Reading a helical surface on the flagellar chaperone FliS

Let us begin with one residue of the target: a phenylalanine near the end of a helix, exposed enough for a partner to lean on. Around it lie greasy side chains, a glycine, and several glutamates. What should a binder place against such a surface?

The target is FliS, a bacterial flagellar export chaperone, which guards flagellin before its export. The binder is a minibinder of 68 residues. Everything said here about structure or binding is computed, and none of it has been measured.

Target sequence, FliS: MKGIKTYKEHSVSVSSNEELVLRLFEKSIVSLWEAHGYLQAEDKRSAVHPMQLSRKIFSELLACLDHDEGGELTENLHGLYLWIIREISRSGFEGDADRLEKAIEVAQSIYDGFKEAFSPQEP
Starting binder sequence: MNKKIIKLIVAFYALVSRLKRKGKLSEEKTKKYFKEFEKAYKKFKDGGDDEEVEKALEKLIEEFKSQN

The phenylalanine is the target's Phe114. In the starting model, the binder's Val10, Tyr13 and Ala14, all on its first helix, rest against it. Nearby, the binder's Arg18 forms a salt bridge with the target's Glu18, and Phe34 and Phe37 on the second helix cover Glu69, Gly70 and Leu73 of the target. This design is our first parent. Each mutant is compared with the parent of the moment, and replaces it only if predicted to bind better.

When we compare it with the parent, does the I9M mutant bind the target better?
Result: Yes, predicted binding improves, and by a large margin. I9M is carried forward. Position 9 is on the binder's first helix, where Ile9 touches the target's Leu73. Met9 keeps that contact and adds Asn76. A likely reason is reach: methionine is longer than isoleucine and still greasy.

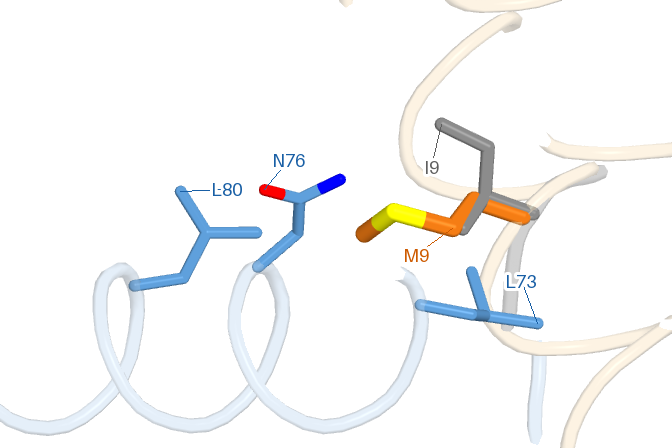
Close-up of I9M on the binder, with the target's Leu73, Asn76 and Leu80. These views use one predicted model apiece and draw its polar contacts as dashes; the text follows the consensus of the predictions, so the two can differ.

How would you classify the effect of R18M + E38H + Y41S on binding: increased, decreased or unchanged?
Result: Decreased, and heavily, in the prediction. The parent stays. In the parent, the binder's Arg18 bridges to the target's Glu18, hydrogen-bonds to the backbone of Ala117 and lies on Phe118. Glu38, on the second helix, hydrogen-bonds to the backbone of Leu73 despite sitting close to the like-charged Glu72, and Tyr41 only grazes Asn76. For the mutant, the model finds no placement it trusts, so there are no new contacts to read. Losing the positive charge opposite Glu18 may contribute, but three mutations came together and none can be blamed alone.

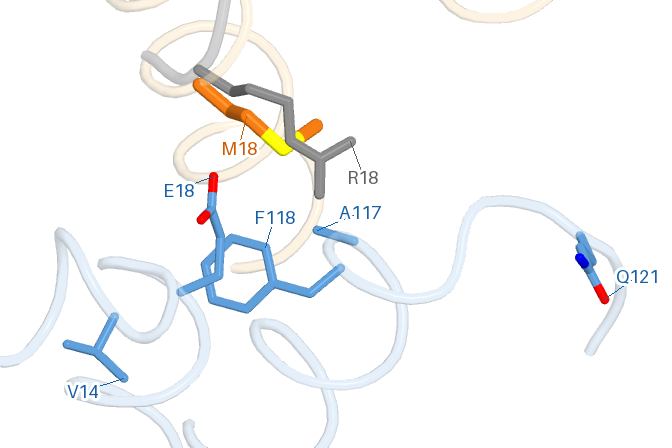
Close-up of R18M on the binder, with the target's Val14, Glu18, Ala117, Phe118 and Gln121.

Is M9V harmful or helpful?
Result: Harmful, apparently, by the model's estimate. The parent keeps Met9. Val9 still touches the target's Leu73 but no longer reaches Asn76. Valine is greasy but shorter, so lost reach is the natural inference.

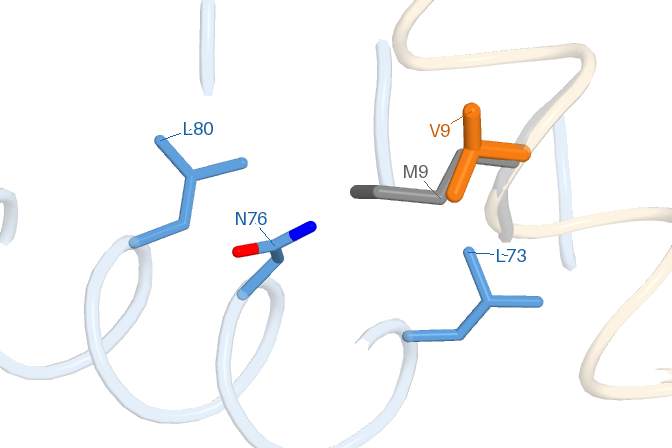
Close-up of M9V on the binder, with the target's Leu73, Asn76 and Leu80.

Is it correct to say that the R18F mutant outperforms the parent in binding the target?
Result: Incorrect; it is predicted to do far worse, and the parent stands. This time position 18 changes alone. Arg18 had its salt bridge to the target's Glu18, its hydrogen bond to the backbone of Ala117 and its contact with Phe118. With Phe18, the model again offers no dependable placement. Phenylalanine is large and greasy but carries no charge to answer Glu18, which probably matters here.

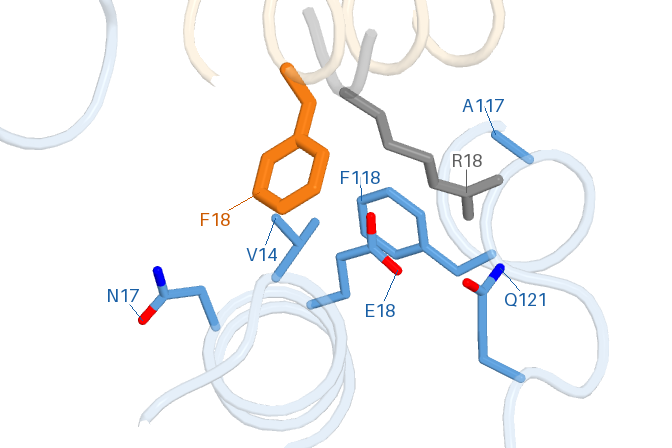
R18F laid onto the earlier design's pose, with the target's Val14, Asn17, Glu18, Ala117, Phe118 and Gln121.

Good or bad for binding: E38D?
Result: Neither good nor bad; predicted binding is about the same, and the parent keeps Glu38. Asp38 hydrogen-bonds to the backbone of the target's Glu72 and Leu73 and touches both residues, while remaining near Glu72's like charge. Elsewhere, the binder's Lys20 gains a salt bridge with Asp66, and Thr30 and Lys31 now touch Glu69. Aspartate is a shorter acid with the same charge, which may be why so little changes.

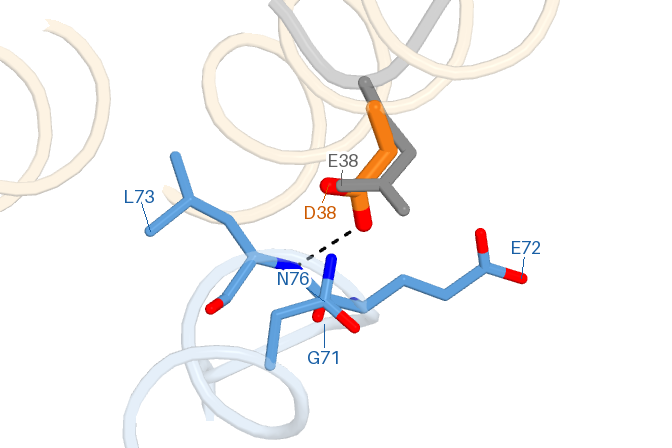
Close-up of E38D on the binder, with the target's Gly71, Glu72, Leu73 and Asn76.

Can you tell whether binding gets worse or better with the A11L mutant?
Result: Better, most likely, according to the prediction, and A11L joins the parent. On the first helix, Ala11 touches only the target's Gly113. Leu11 keeps that and extends to Glu116 and Ala117. The binder's Thr30 also gains contact with Glu69, while Ile6 loses Ile110. The larger greasy side chain probably covers more of the surface.

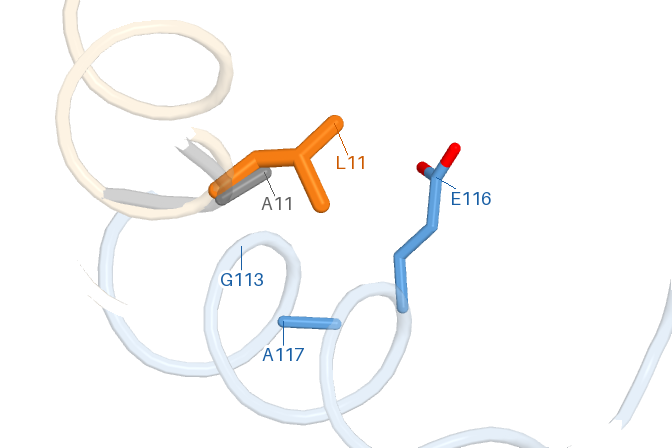
Close-up of A11L on the binder, with the target's Gly113, Glu116 and Ala117.

Set against the parent, has A14W + R18A + R21H improved binding?
Result: No, predicted binding declines, and the parent remains. Trp14 holds the same two target residues as Ala14, Phe114 and Phe118. Ala18 is left with a slight touch on Phe118, and His21 has no steady contact, so both of the parent's salt bridges to the target's Glu18 are gone. The binder's Tyr13 also lets go of Phe114. Lost charge pairing is a fair suspicion, though the trio cannot be untangled.

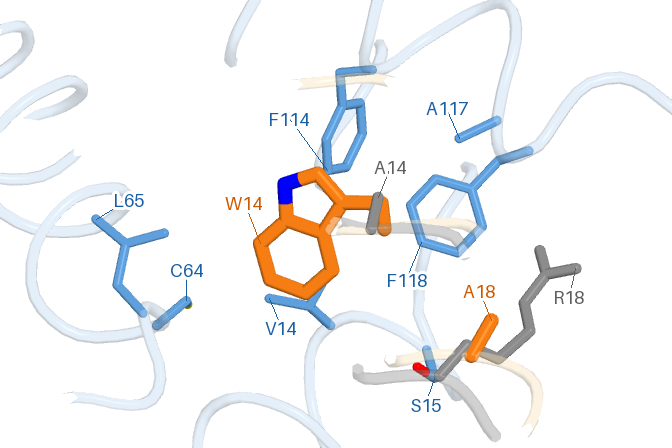
Close-up of A14W + R18A on the binder, with the target's Val14, Ser15, Cys64, Leu65, Phe114, Ala117 and Phe118.

Now classify F34W + E38S + K65R: is binding increased, decreased or unchanged?
Result: Increased, in the prediction, and all three mutations are carried forward. On the second helix, Phe34 touches the target's Glu69 and Leu73; Trp34 hydrogen-bonds to Glu69 and rests on Gly70 and Leu73. Ser38 gives up Glu38's backbone hydrogen bonds but forms one with Glu72, without the like charge. On the third helix, Lys65 has only a marginal touch on Glu116, whereas Arg65 makes a salt bridge with it. Some contacts of the binder's Tyr13 and Arg18 are lost, while Ile6 gains Val106 and Ile110. Better polar and charge matching may explain the gain, but how the credit divides is unknown.

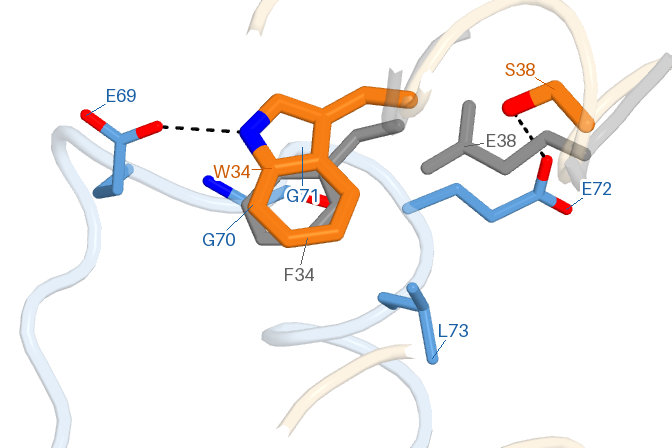
Close-up of F34W + E38S on the binder, with the target's Glu69, Gly70, Gly71, Glu72 and Leu73.

Is R18K harmful or helpful?
Result: Neither, apparently; the prediction is about level, and the parent keeps Arg18. Lys18 lies only loosely near the target's Glu18, Ala117 and Phe118, without the salt bridge or the backbone hydrogen bond. The contacts alone would suggest a loss. Perhaps keeping the positive charge near Glu18 is enough.

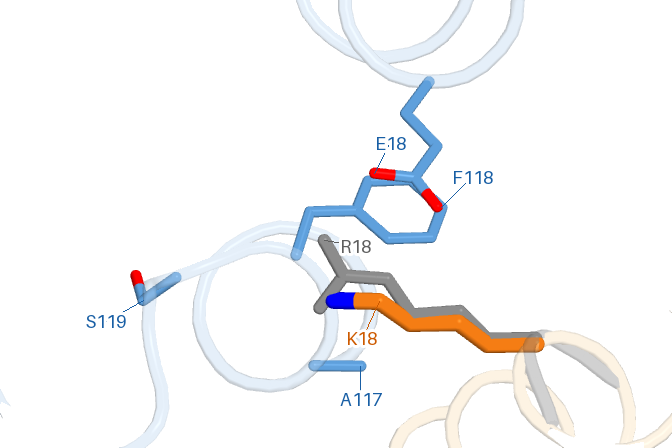
Close-up of R18K on the binder, with the target's Glu18, Ala117, Phe118 and Ser119.

Would it be correct to say that L11D + W34Y + S38A outperforms the parent?
Result: Incorrect; it is predicted to fall far behind, so the parent stays. Leu11 had covered the target's Gly113, Glu116 and Ala117, Trp34 had hydrogen-bonded to Glu69, and Ser38 to Glu72. The mutant has no reliable modelled placement, so its contacts cannot be read. Asp11 would put a negative charge where Leu11 met Glu116, a plausible source of trouble, but the other two mutations may share the blame.

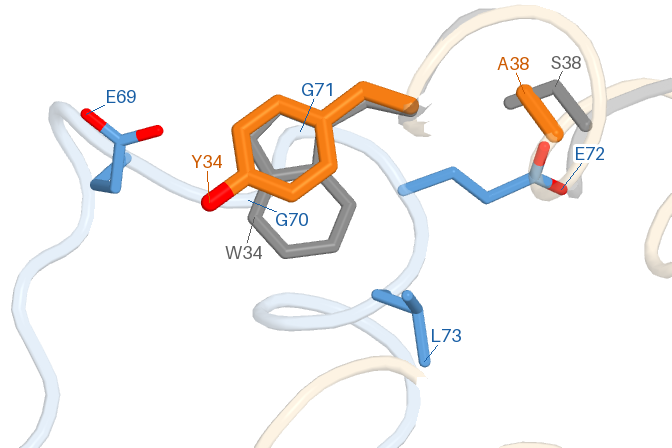
W34Y + S38A laid onto the earlier design's pose, with the target's Glu69, Gly70, Gly71, Glu72 and Leu73.

Good or bad for binding: K3L + V10S + E27K?
Result: Neither, by prediction; the mutant is about equal to the parent, which is retained. Leu3 swaps a salt bridge with the target's Glu105 for contact with Glu105, Val106 and Ser109. Ser10 keeps Ile110 and Phe114 but loses Gly113. Lys27 touches Glu69, where Glu27 had set like charge against it. Meanwhile, the binder's Trp34 loses its hydrogen bond to Glu69 and its contact with Gly70, and Met1 gains Trp83 and Val106. Gains and losses may simply offset one another.

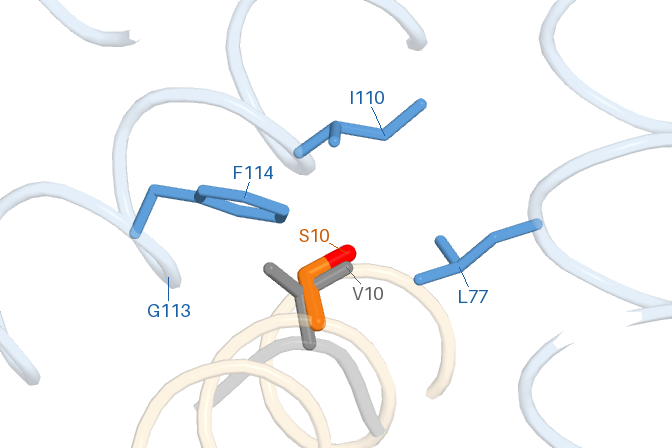
Close-up of V10S on the binder, with the target's Leu77, Ile110, Gly113 and Phe114.

Does binding get worse or better with the I6V mutant?
Result: Most likely neither; the prediction is roughly unchanged, and Ile6 stays in the parent. Ile6 reaches the target's Leu80, Val106, Ser109 and Ile110, while Val6 keeps only the last two. The binder's Met1 picks up Val106. Valine is slightly smaller but equally greasy, so a mild effect is reasonable.

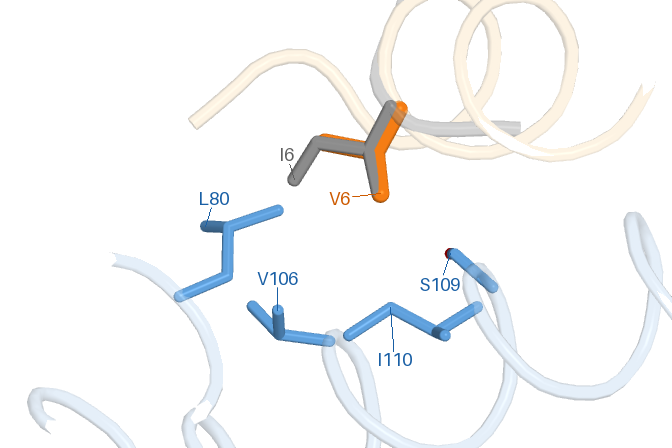
Close-up of I6V on the binder, with the target's Leu80, Val106, Ser109 and Ile110.

Compared with the parent, does R65I improve binding?
Result: No, binding is predicted to decline, and Arg65 is kept. Arg65 holds a salt bridge with the target's Glu116; Ile65 has no steady contact with the target at all. The binder's Arg18 gains Phe118, but Trp34 loses its hydrogen bond to Glu69. An uncharged side chain cannot pair with Glu116, the likeliest reason.

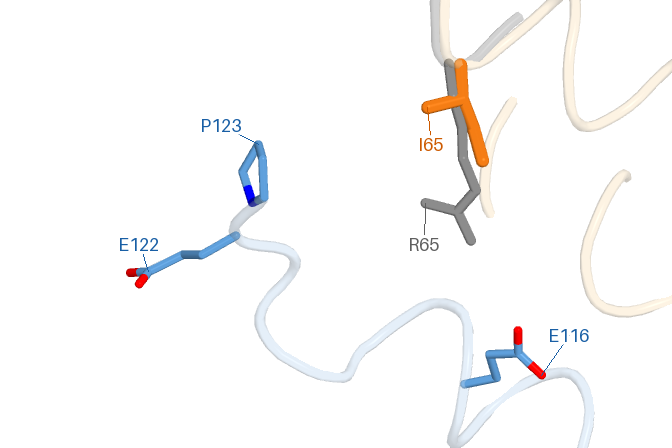
Close-up of R65I on the binder, with the target's Glu116, Glu122 and Pro123.

And R65S: is its effect increased, decreased or unchanged binding?
Result: Decreased, in the prediction, and the parent holds. Ser65, small and polar where Ile65 was greasy, also finds no lasting partner on the target. The salt bridge to Glu116 is lost again, and Arg18 again gains Phe118. The shared feature of the two mutants is the missing positive charge, which probably counts here.

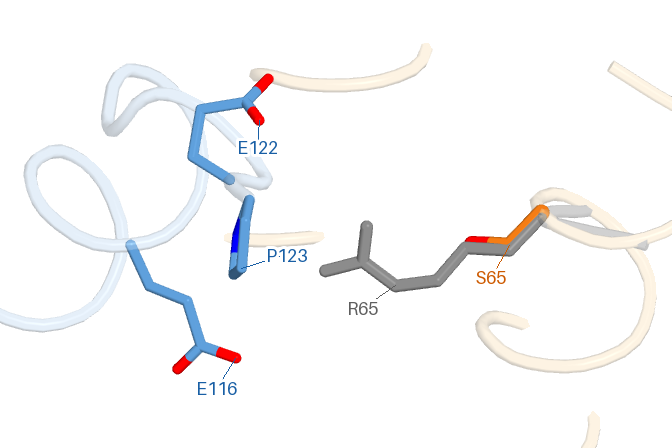
Close-up of R65S on the binder, with the target's Glu116, Glu122 and Pro123.

Is M9R + L11M + F12M harmful or helpful?
Result: Harmful, apparently, as modelled, so the parent is unchanged. Arg9 still touches the target's Leu73 and Asn76 and even adds a hydrogen bond to Asn76. Met11 keeps all three of Leu11's contacts, and Met12, like Phe12, only brushes Leu73. Elsewhere, the binder's Ile6 loses Leu80, Tyr13 loses Leu73, and Lys20 loses its salt bridge with Glu69. Those losses may outweigh the new bond, but no single mutation can be held responsible.

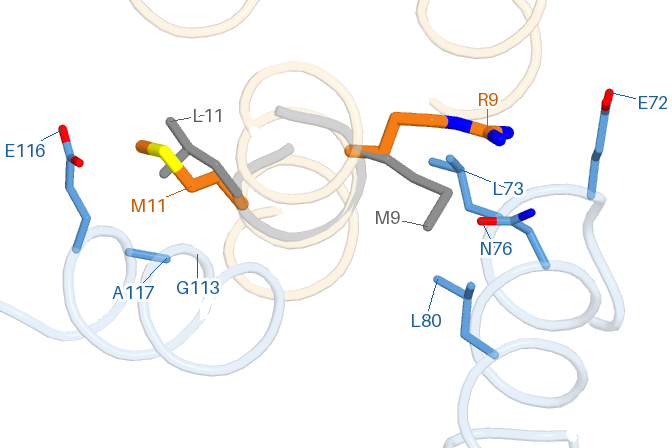
Close-up of M9R + L11M on the binder, with the target's Glu72, Leu73, Asn76, Leu80, Gly113, Glu116 and Ala117.

Is it correct that the K3Q mutant outperforms the parent?
Result: Incorrect; predicted performance is about on par, and Lys3 stays. The parent's Lys3 has a salt bridge with the target's Glu105, and Gln3 replaces it with a hydrogen bond to the same residue. A polar partner for Glu105 may be sufficient at this spot.

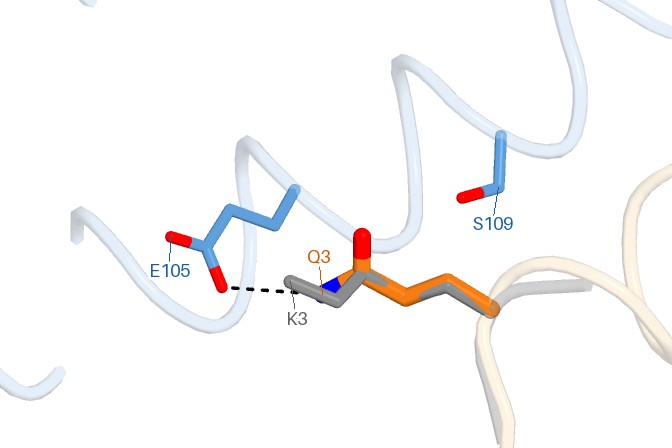
Close-up of K3Q on the binder, with the target's Glu105 and Ser109.

Good or bad for binding: A14R?
Result: Bad, and severely so, in the prediction; the parent keeps Ala14. Arg14 actually touches more of the target: Phe114, Ala117 and Phe118, against Ala14's two phenylalanines. Yet the binder's Met9 loses Leu73 and Asn76, and Ile6 loses Leu80. A bulky, charged side chain probably suits this greasy patch poorly.

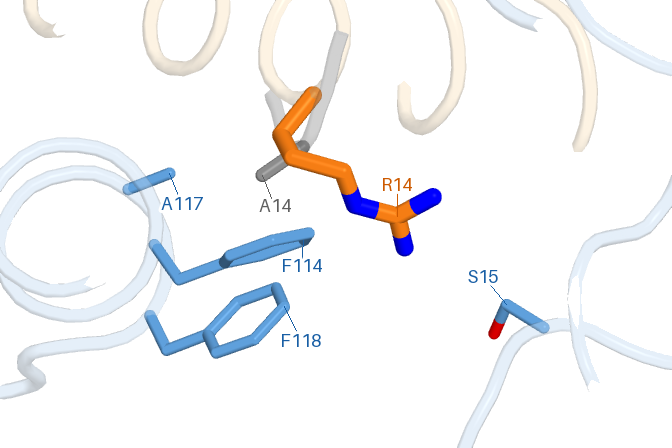
Close-up of A14R on the binder, with the target's Ser15, Phe114, Ala117 and Phe118.

The parent now standing is the best design overall. It carries I9M + A11L + F34W + E38S + K65R and is predicted to bind far better than the starting design.

Final binder sequence: MNKKIIKLMVLFYALVSRLKRKGKLSEEKTKKYWKEFSKAYKKFKDGGDDEEVEKALEKLIEEFRSQN

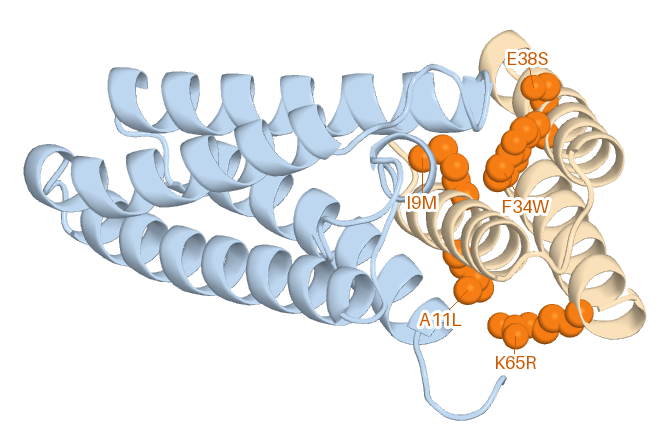
The whole final complex, with the target in pale blue, the binder in pale orange, and the side chains that differ from the start as orange spheres.

What, then, does this target want from a binder? The predictions favor a first helix that is greasy where it meets Leu73, Gly113 and Phe114 of the target. At binder position 9, methionine is preferred to isoleucine or valine. At position 11, leucine is preferred to alanine, and aspartate is best avoided, though it was tried only in company. Position 14 favors a small alanine: arginine alone is strongly disfavored, and tryptophan appeared only in a weaker combination. Position 6 accepts isoleucine or valine.

Around this core, the target's glutamates favor positive or polar partners. Position 18 favors arginine or lysine near Glu18, and phenylalanine there is costly. Position 65 favors arginine opposite Glu116, since isoleucine and serine each weaken predicted binding. Position 3 does equally well with lysine or glutamine beside Glu105. On the second helix, Trp34 and Ser38 suit Glu69 and Glu72 in the model, but they arrived together with Arg65, so their separate worth remains open.

One caution remains: more contacts need not mean better predicted binding. Arg14 touched more of the target and still fared far worse, so a new side chain is best judged along with what its neighbors lose.